The binder covered a largely hydrophobic surface on a bacterial SRPBCC family protein. A helical stretch of the target supplied leucine, methionine and phenylalanine side chains, and neighboring strands and loops added a mix of nonpolar and polar groups.

Target sequence: MKAEAEIDIAAVKEIVWESITDIEGSKDFISGIKDIEVLEKPADSFAGFKWRETRTMFGKEATEIMWVTEAEKNKYYKTRAESHGAIYRTIVSIEEIKDGCTLRMEFESEAVSFAGRLMNLLFGGIMVKSTRKMVMEDLEDIKKFVEGKVG

Starting minibinder, 64 residues: MTKKEVRKLAEEVAREQLDLGSKGFYVVIGAEGSDEEQFNRAADELEAAAQRYLKRLEKAAAAQ

Predicted complex (target, then binder):
Amino acid sequence: MKAEAEIDIAAVKEIVWESITDIEGSKDFISGIKDIEVLEKPADSFAGFKWRETRTMFGKEATEIMWVTEAEKNKYYKTRAESHGAIYRTIVSIEEIKDGCTLRMEFESEAVSFAGRLMNLLFGGIMVKSTRKMVMEDLEDIKKFVEGKVG
Amino acid sequence: MTKKEVRKLAEEVAREQLDLGSKGFYVVIGAEGSDEEQFNRAADELEAAAQRYLKRLEKAAAAQ
């Protein structure tokens, strides 16, 4: 299953980068996040940063362990999670535009259980649509936070 | 497959997905209600989707 969304943010890439890489602080501005617990924080690299993220999804808590697999300052980072019978991958990227940046999130999940593969076969389109909506809500929260900082 | 066999498979998948608490499961069925309500909703949705998929396979096979 793959979903993607993007949003334009009226701020320079360095400010956007600071906000999207402040994983622990994101619980304070991303409304879908209930809690972040930092598990590993490499001293000189964003790559290898690892956390437990708790979200409220449809009135229930869902907890996942995530880590940064690759990062290029002010450009993009990639994450991976393996939880609840699935593998999750994201790419978070910044593209400069005339009066700010475009922040893009590309989300991919892959079921690793037989039952999960049947769910994807039967419901893949609904899952993509719902996931894209959640990604867009995160992007809107980030935009509001970042633009509030520069305003 | 009989309707009864399809329902049994749907219940097995729903039970496994509920026990795992998978993200994809809650995206499809929602997290409202008790565990029993979630299971029943999931089993209903899975059964209906499986019936639609089987009809597609039957139609494809008949067109050969």

Every structure and binding effect described here came from computation, and none was measured. Each mutant was built on and compared with the working design, meaning the best sequence up to that point.

## Mutant 1: K23F

Binder Lys23, in helix 2, had no assignable contacts because the starting design could not be placed reliably on the target. Phenylalanine here was predicted to impair binding. The placement remained uncertain, so no contact explained the cost of trading a flexible, charged side chain for an aromatic one.

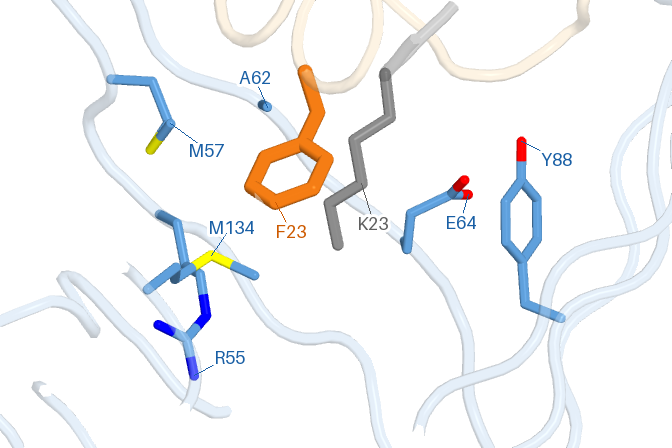
K23F with target Arg55, Met57, Glu64 and Tyr88 among the residues drawn; the old side chain is gray, the new one orange and target residues blue. Only one of the repeated predictions is pictured each time, with dashes for its possible hydrogen bonds; the text goes by what most predictions agree on, which may be fewer bonds.

## Mutant 2: S22G

Glycine replaced binder Ser22, a loop residue just before helix 2 whose partners were likewise unknown. The calculation disfavored it and gave no dependable binding mode. Glycine may have made the loop too flexible.

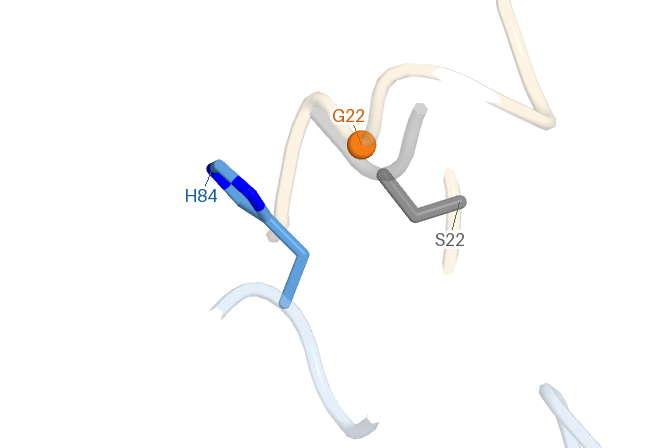
S22G shown with target His84.

## Mutant 3: A49S

This substitution added a hydroxyl to binder Ala49 in helix 3, which had no established contacts. Affinity was expected to stay about the same. Ser49 was modelled against target Leu122 and Phe123, where a small side chain apparently fitted, but the starting sequence remained the working design.

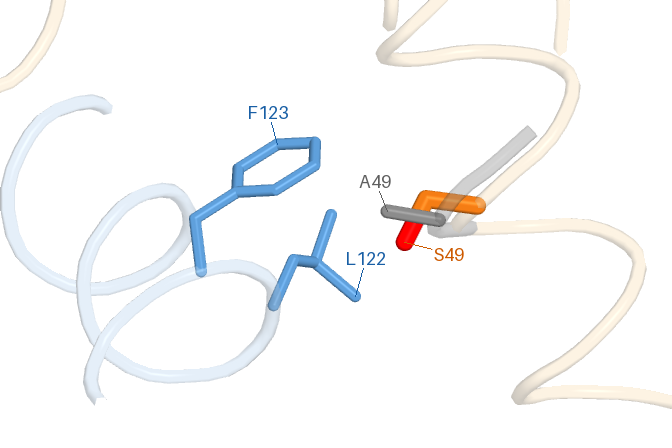
A49S shown with target Leu122 and Phe123.

## Mutant 4: Q17S

Binder Gln17 in helix 1, also without known partners, was shortened to serine. The change was expected to reduce affinity. Serine has less reach and a weaker preference for helices, but with no trustworthy model of the complex, either explanation was speculative.

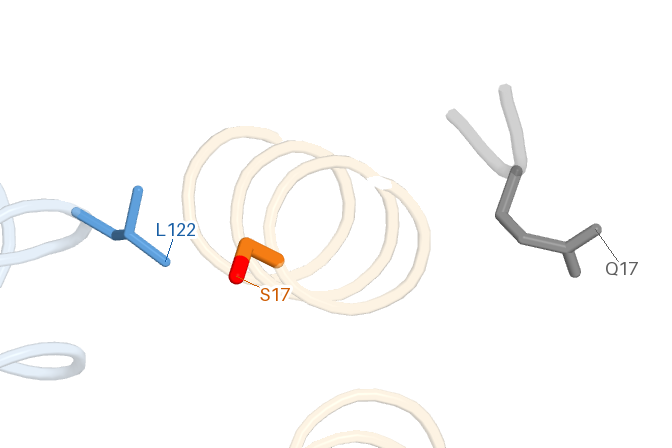
Q17S with target Leu122, the old binder superimposed on the new pose.

## Mutant 5: L20N and G30F

Binder Leu20 in helix 1 became asparagine and loop residue Gly30 became phenylalanine; neither had defined contacts beforehand. Together they were expected to hurt binding. The complex stayed unresolved, and the effect of losing a hydrophobic side chain could not be separated from that of adding bulk to a loop.

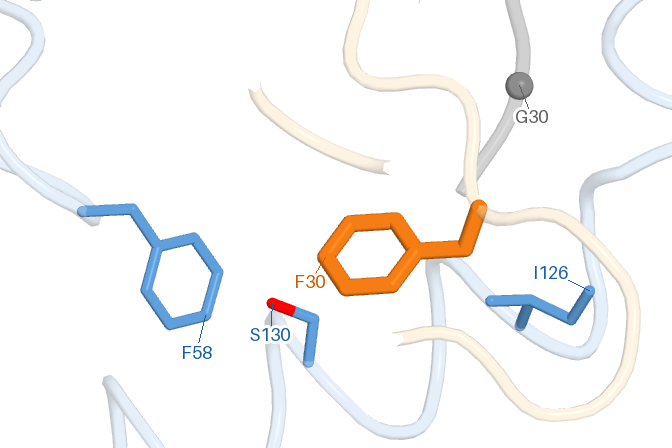
G30F with target Phe58, Ile126 and Ser130, the old binder superimposed on the new pose.

## Mutant 6: E45D

Aspartate kept the charge of binder Glu45, a helix 3 residue with undetermined contacts, on a shorter side chain. It was disfavored by the calculation. No reliable pose emerged, though aspartate's poorer fit in helices was a possible cause.

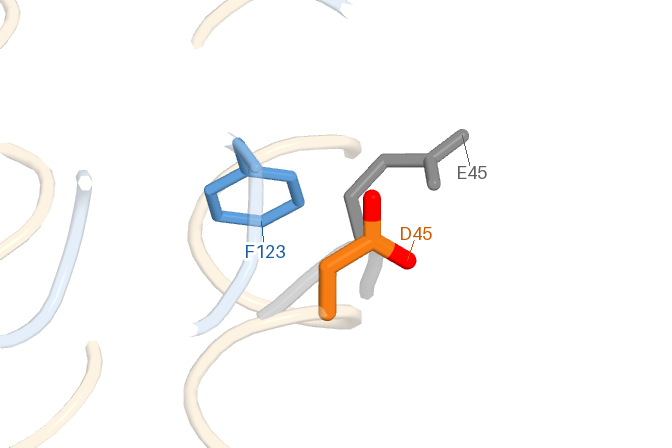
E45D shown with target Phe123.

## Mutant 7: K23P

Still on the starting sequence, with its uncertain contacts, binder Lys23 was changed to proline. This was predicted to improve binding. The binder now took a defined position, with Pro23 against target Met57. Since phenylalanine had fared worse here, hydrophobicity alone seemed an unlikely reason; proline may have steadied the beginning of helix 2. K23P entered the working design.

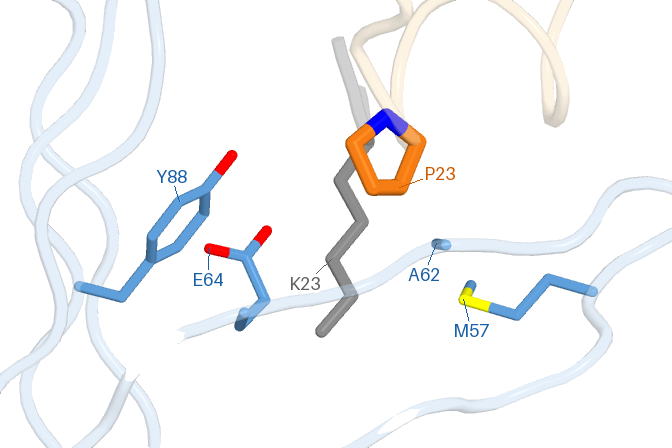
K23P shown with target Met57, Ala62, Glu64 and Tyr88.

## Mutant 8: Y53T

Binder Tyr53 in helix 3 lay across target Leu121 and Leu122. Replacing it with threonine was expected to reduce affinity. Thr53 reached only Leu122, suggesting that the broad aromatic ring was needed to cover both leucines.

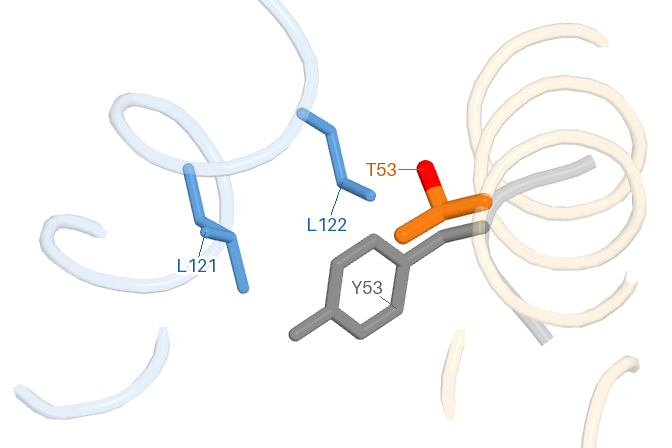
Y53T shown with target Leu121 and Leu122.

## Mutant 9: A31S

Serine replaced binder Ala31, a loop residue resting on target Gly59 and Lys60. Predicted binding was essentially unchanged. Ser31 kept those contacts and added a hydrogen bond to the backbone of target Phe58, which perhaps only repaid the cost of taking the hydroxyl out of water. Alanine was retained.

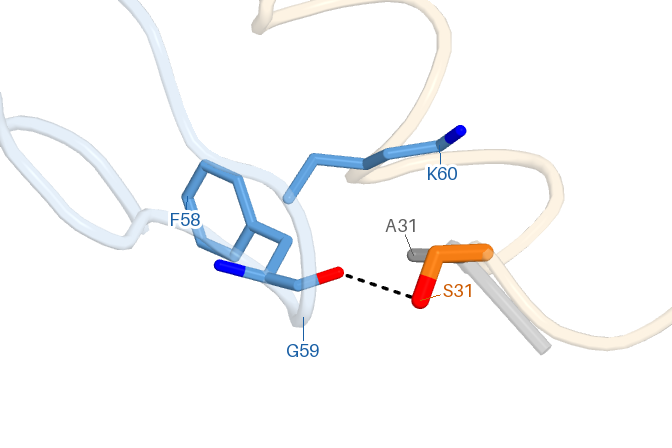
A31S shown with target Phe58, Gly59 and Lys60.

## Mutant 10: Q38W

Binder Gln38 in helix 3, which only grazed target Lys60, became tryptophan. The calculation strongly disfavored this mutant, and the binder could no longer be positioned with confidence. So light an original contact did not explain the loss; the large ring may have disturbed the binder's own packing or its approach to the target.

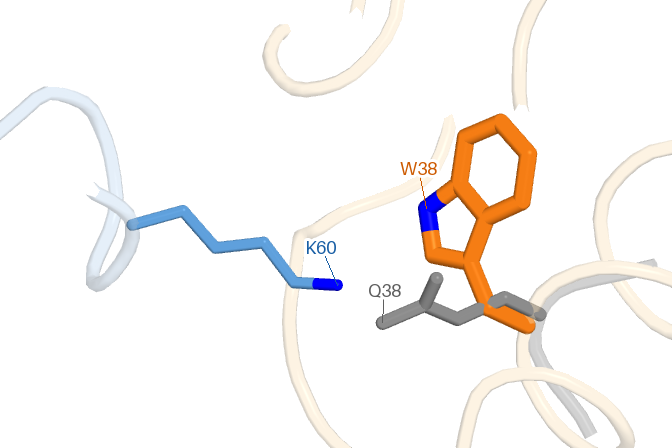
Q38W shown with target Lys60.

## Mutant 11: E16F

In helix 1, binder Glu16 hydrogen-bonded to target Ser113 and leaned on Ala115. Phenylalanine in its place was predicted to impair binding severely. The defined pose disappeared. A phenyl ring cannot replace that hydrogen bond, so this edge of the site probably suited a polar partner.

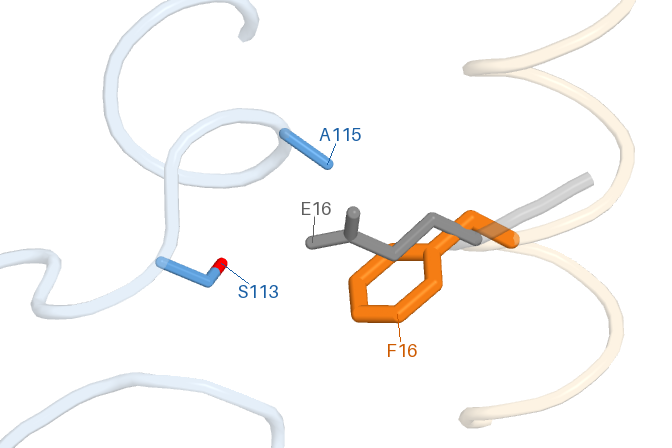
E16F shown with target Ser113 and Ala115.

## Mutant 12: A49V

Binder Ala49, seated against target Leu122 and Phe123 in the working design, was enlarged to valine. A large drop in affinity was expected, and no convincing arrangement of the complex remained. Serine had been tolerated, albeit in the starting sequence, so the likely problem was a branched side chain in a tight space.

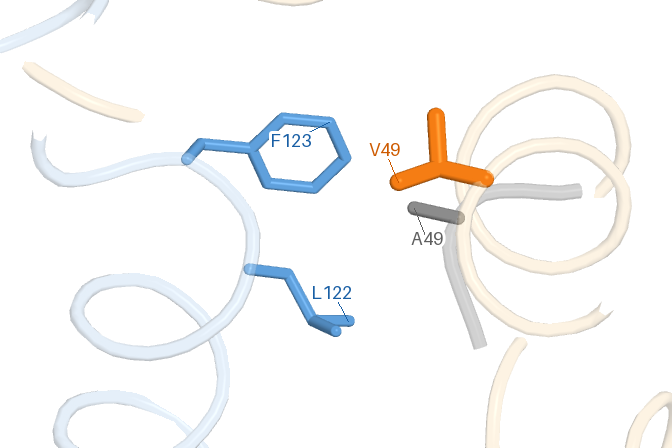
A49V shown with target Leu122 and Phe123.

## Mutant 13: A50L

Binder Ala50 in helix 3 made only marginal contact with target Leu122. Substituting leucine was expected to enhance affinity. Leu50 packed against target Leu118 and Leu122, and elsewhere binder Val27 gained contact with target Met127. The longer side chain probably filled space over the leucines that alanine had left open. A50L was carried forward alongside K23P.

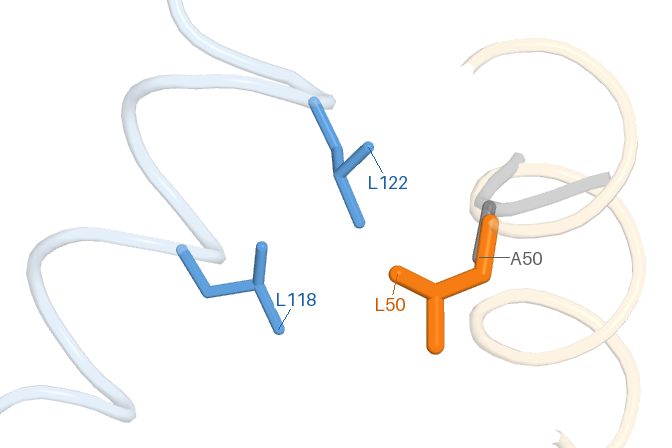
A50L shown with target Leu118 and Leu122.

## Mutant 14: V13Y

Tyrosine replaced binder Val13, which sat in helix 1 against target Ala115 and Met119. This was expected to hurt binding badly. The model no longer settled on a credible pose, plausibly because the ring was too large for the space between the binder and target helices.

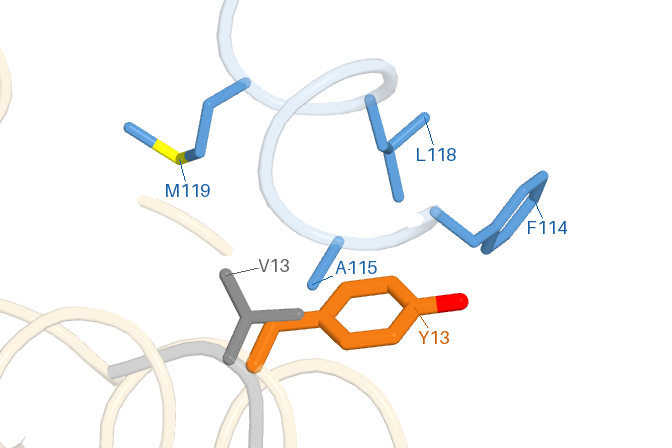
V13Y shown with target Phe114, Ala115, Leu118 and Met119.

## Mutant 15: F25I and E45V

Binder Phe25 in helix 2, which touched target Met119, became isoleucine, while Glu45 in helix 3, which just brushed target Phe123, became valine. The pair was favored by the calculation. Ile25 stayed on Met119 and Val45 packed against Phe123, although binder Val28 lost its contact with Met119.

A nonpolar group beside Phe123 plausibly suited the surface better than either glutamate or the aspartate tried earlier. Neither substitution was tested alone, however, so the credit could not be divided. Both joined the working design.

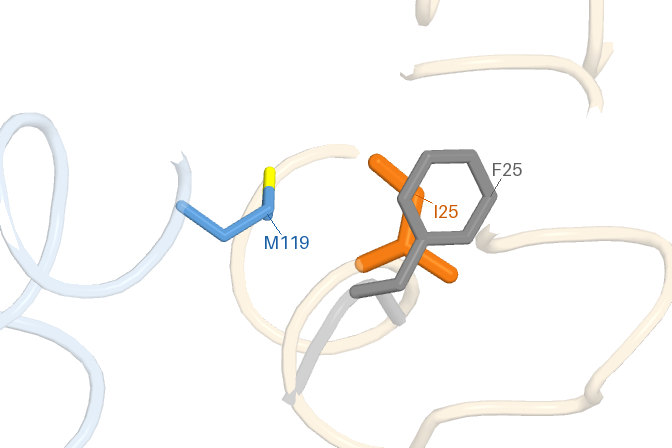
F25I shown with target Met119.

## Mutant 16: G21P

Binder Gly21, in the loop after helix 1, hydrogen-bonded through its backbone to target His84. Proline here was predicted to impair binding. Pro21 lost that bond and only skimmed target Ala62, Thr63, Glu64 and Ser83. Binder Leu20 also lost its backbone bond to His84 and its contact with target Gly85, and binder Pro23 left His84.

Binder Ser22 gained a hydrogen bond to target Tyr88 and Pro23 reached target Ala62, but these apparently did not compensate. Proline's restricted backbone probably reshaped a loop that had fitted around His84.

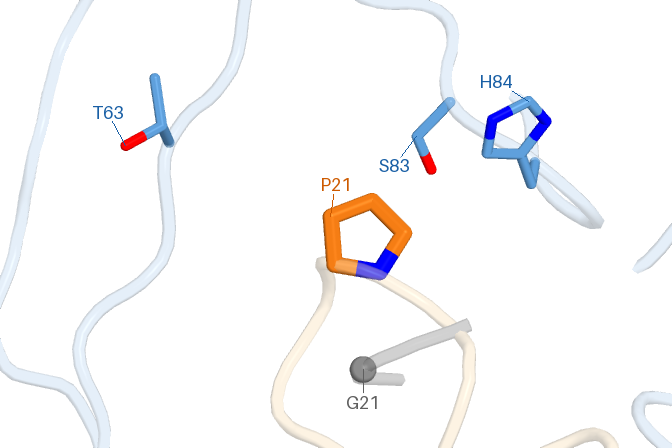
G21P shown with target Thr63, Ser83 and His84.

## Mutant 17: L50A

Binder Leu50, lying on target Leu118 and Leu122, was returned to alanine. The reversal was expected to reduce affinity. Ala50 scarcely reached Leu122 and missed Leu118, supporting the idea that leucine's extra hydrophobic coverage still mattered with Ile25 and Val45 present. Leucine stayed.

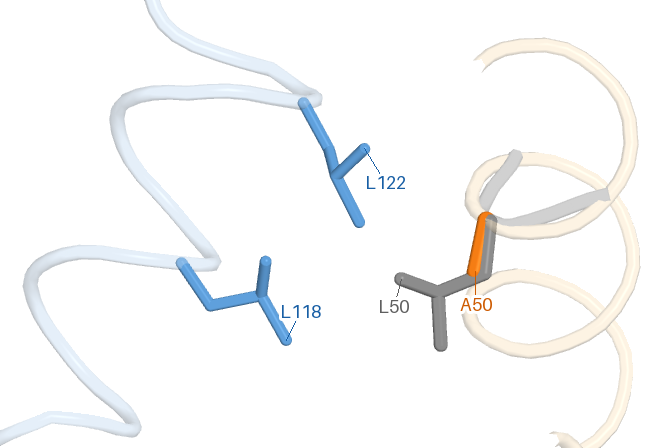
L50A shown with target Leu118 and Leu122.

## Mutant 18: L46F

Binder Leu46 in helix 3 bridged target Met119 and Phe123. Exchanging it for phenylalanine was heavily disfavored by the calculation. Phe46 kept only the Phe123 contact, and binder Val13 also lost touch with Met119. The rigid ring was hydrophobic enough, but its shape seemingly upset the packing around that methionine.

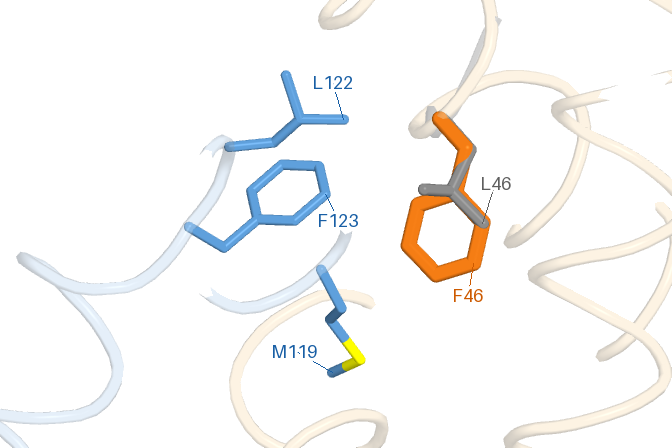
L46F shown with target Met119, Leu122 and Phe123.

## The resulting design and what the predictions favored

The best design overall was mutant 15, carrying K23P, F25I, E45V and A50L. It was predicted to bind far better than the starting sequence, with a confidently modelled interface.

Final sequence: MTKKEVRKLAEEVAREQLDLGSPGIYVVIGAEGSDEEQFNRAADVLEAALQRYLKRLEKAAAAQ

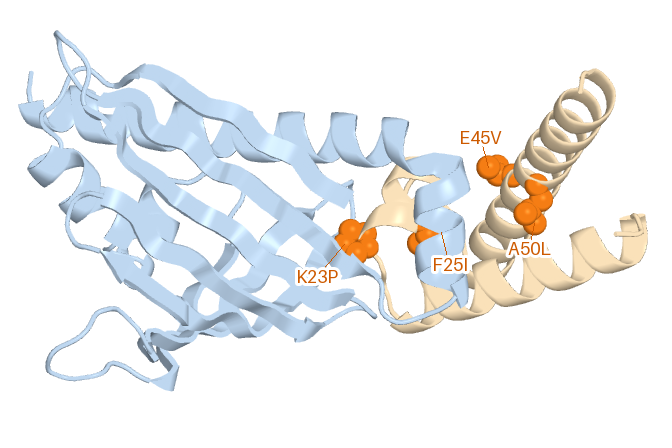
The whole final complex, with the target pale blue, the binder pale orange and side chains that differ from the start as orange spheres.

The predictions favored closely fitted hydrophobic coverage of target Leu118, Met119, Leu121, Leu122 and Phe123. On binder helix 3, that meant leucines at 46 and 50, a small residue at 49 and a broad side chain such as tyrosine at 53. Helix 1 was best served by a compact valine at 13, while the aliphatic Ile25 and Val45 were supported as a pair.

Around that patch, the preferred design kept binder Glu16 for its hydrogen bond to target Ser113, and a Leu20, Gly21 and Ser22 turn that hydrogen-bonded to target His84. Proline was favored at binder position 23, where it began helix 2 against target Met57, Phe58 and His84, but was disfavored at 21.

The calculations argued most strongly against aromatic substitutions at binder positions 13, 16, 38 and 46 and against valine at 49, and also against trimming 50 or 53. Added bulk was expected to help where it appeared to fill a gap, as at 50, and to hurt where the existing side chain already fitted closely.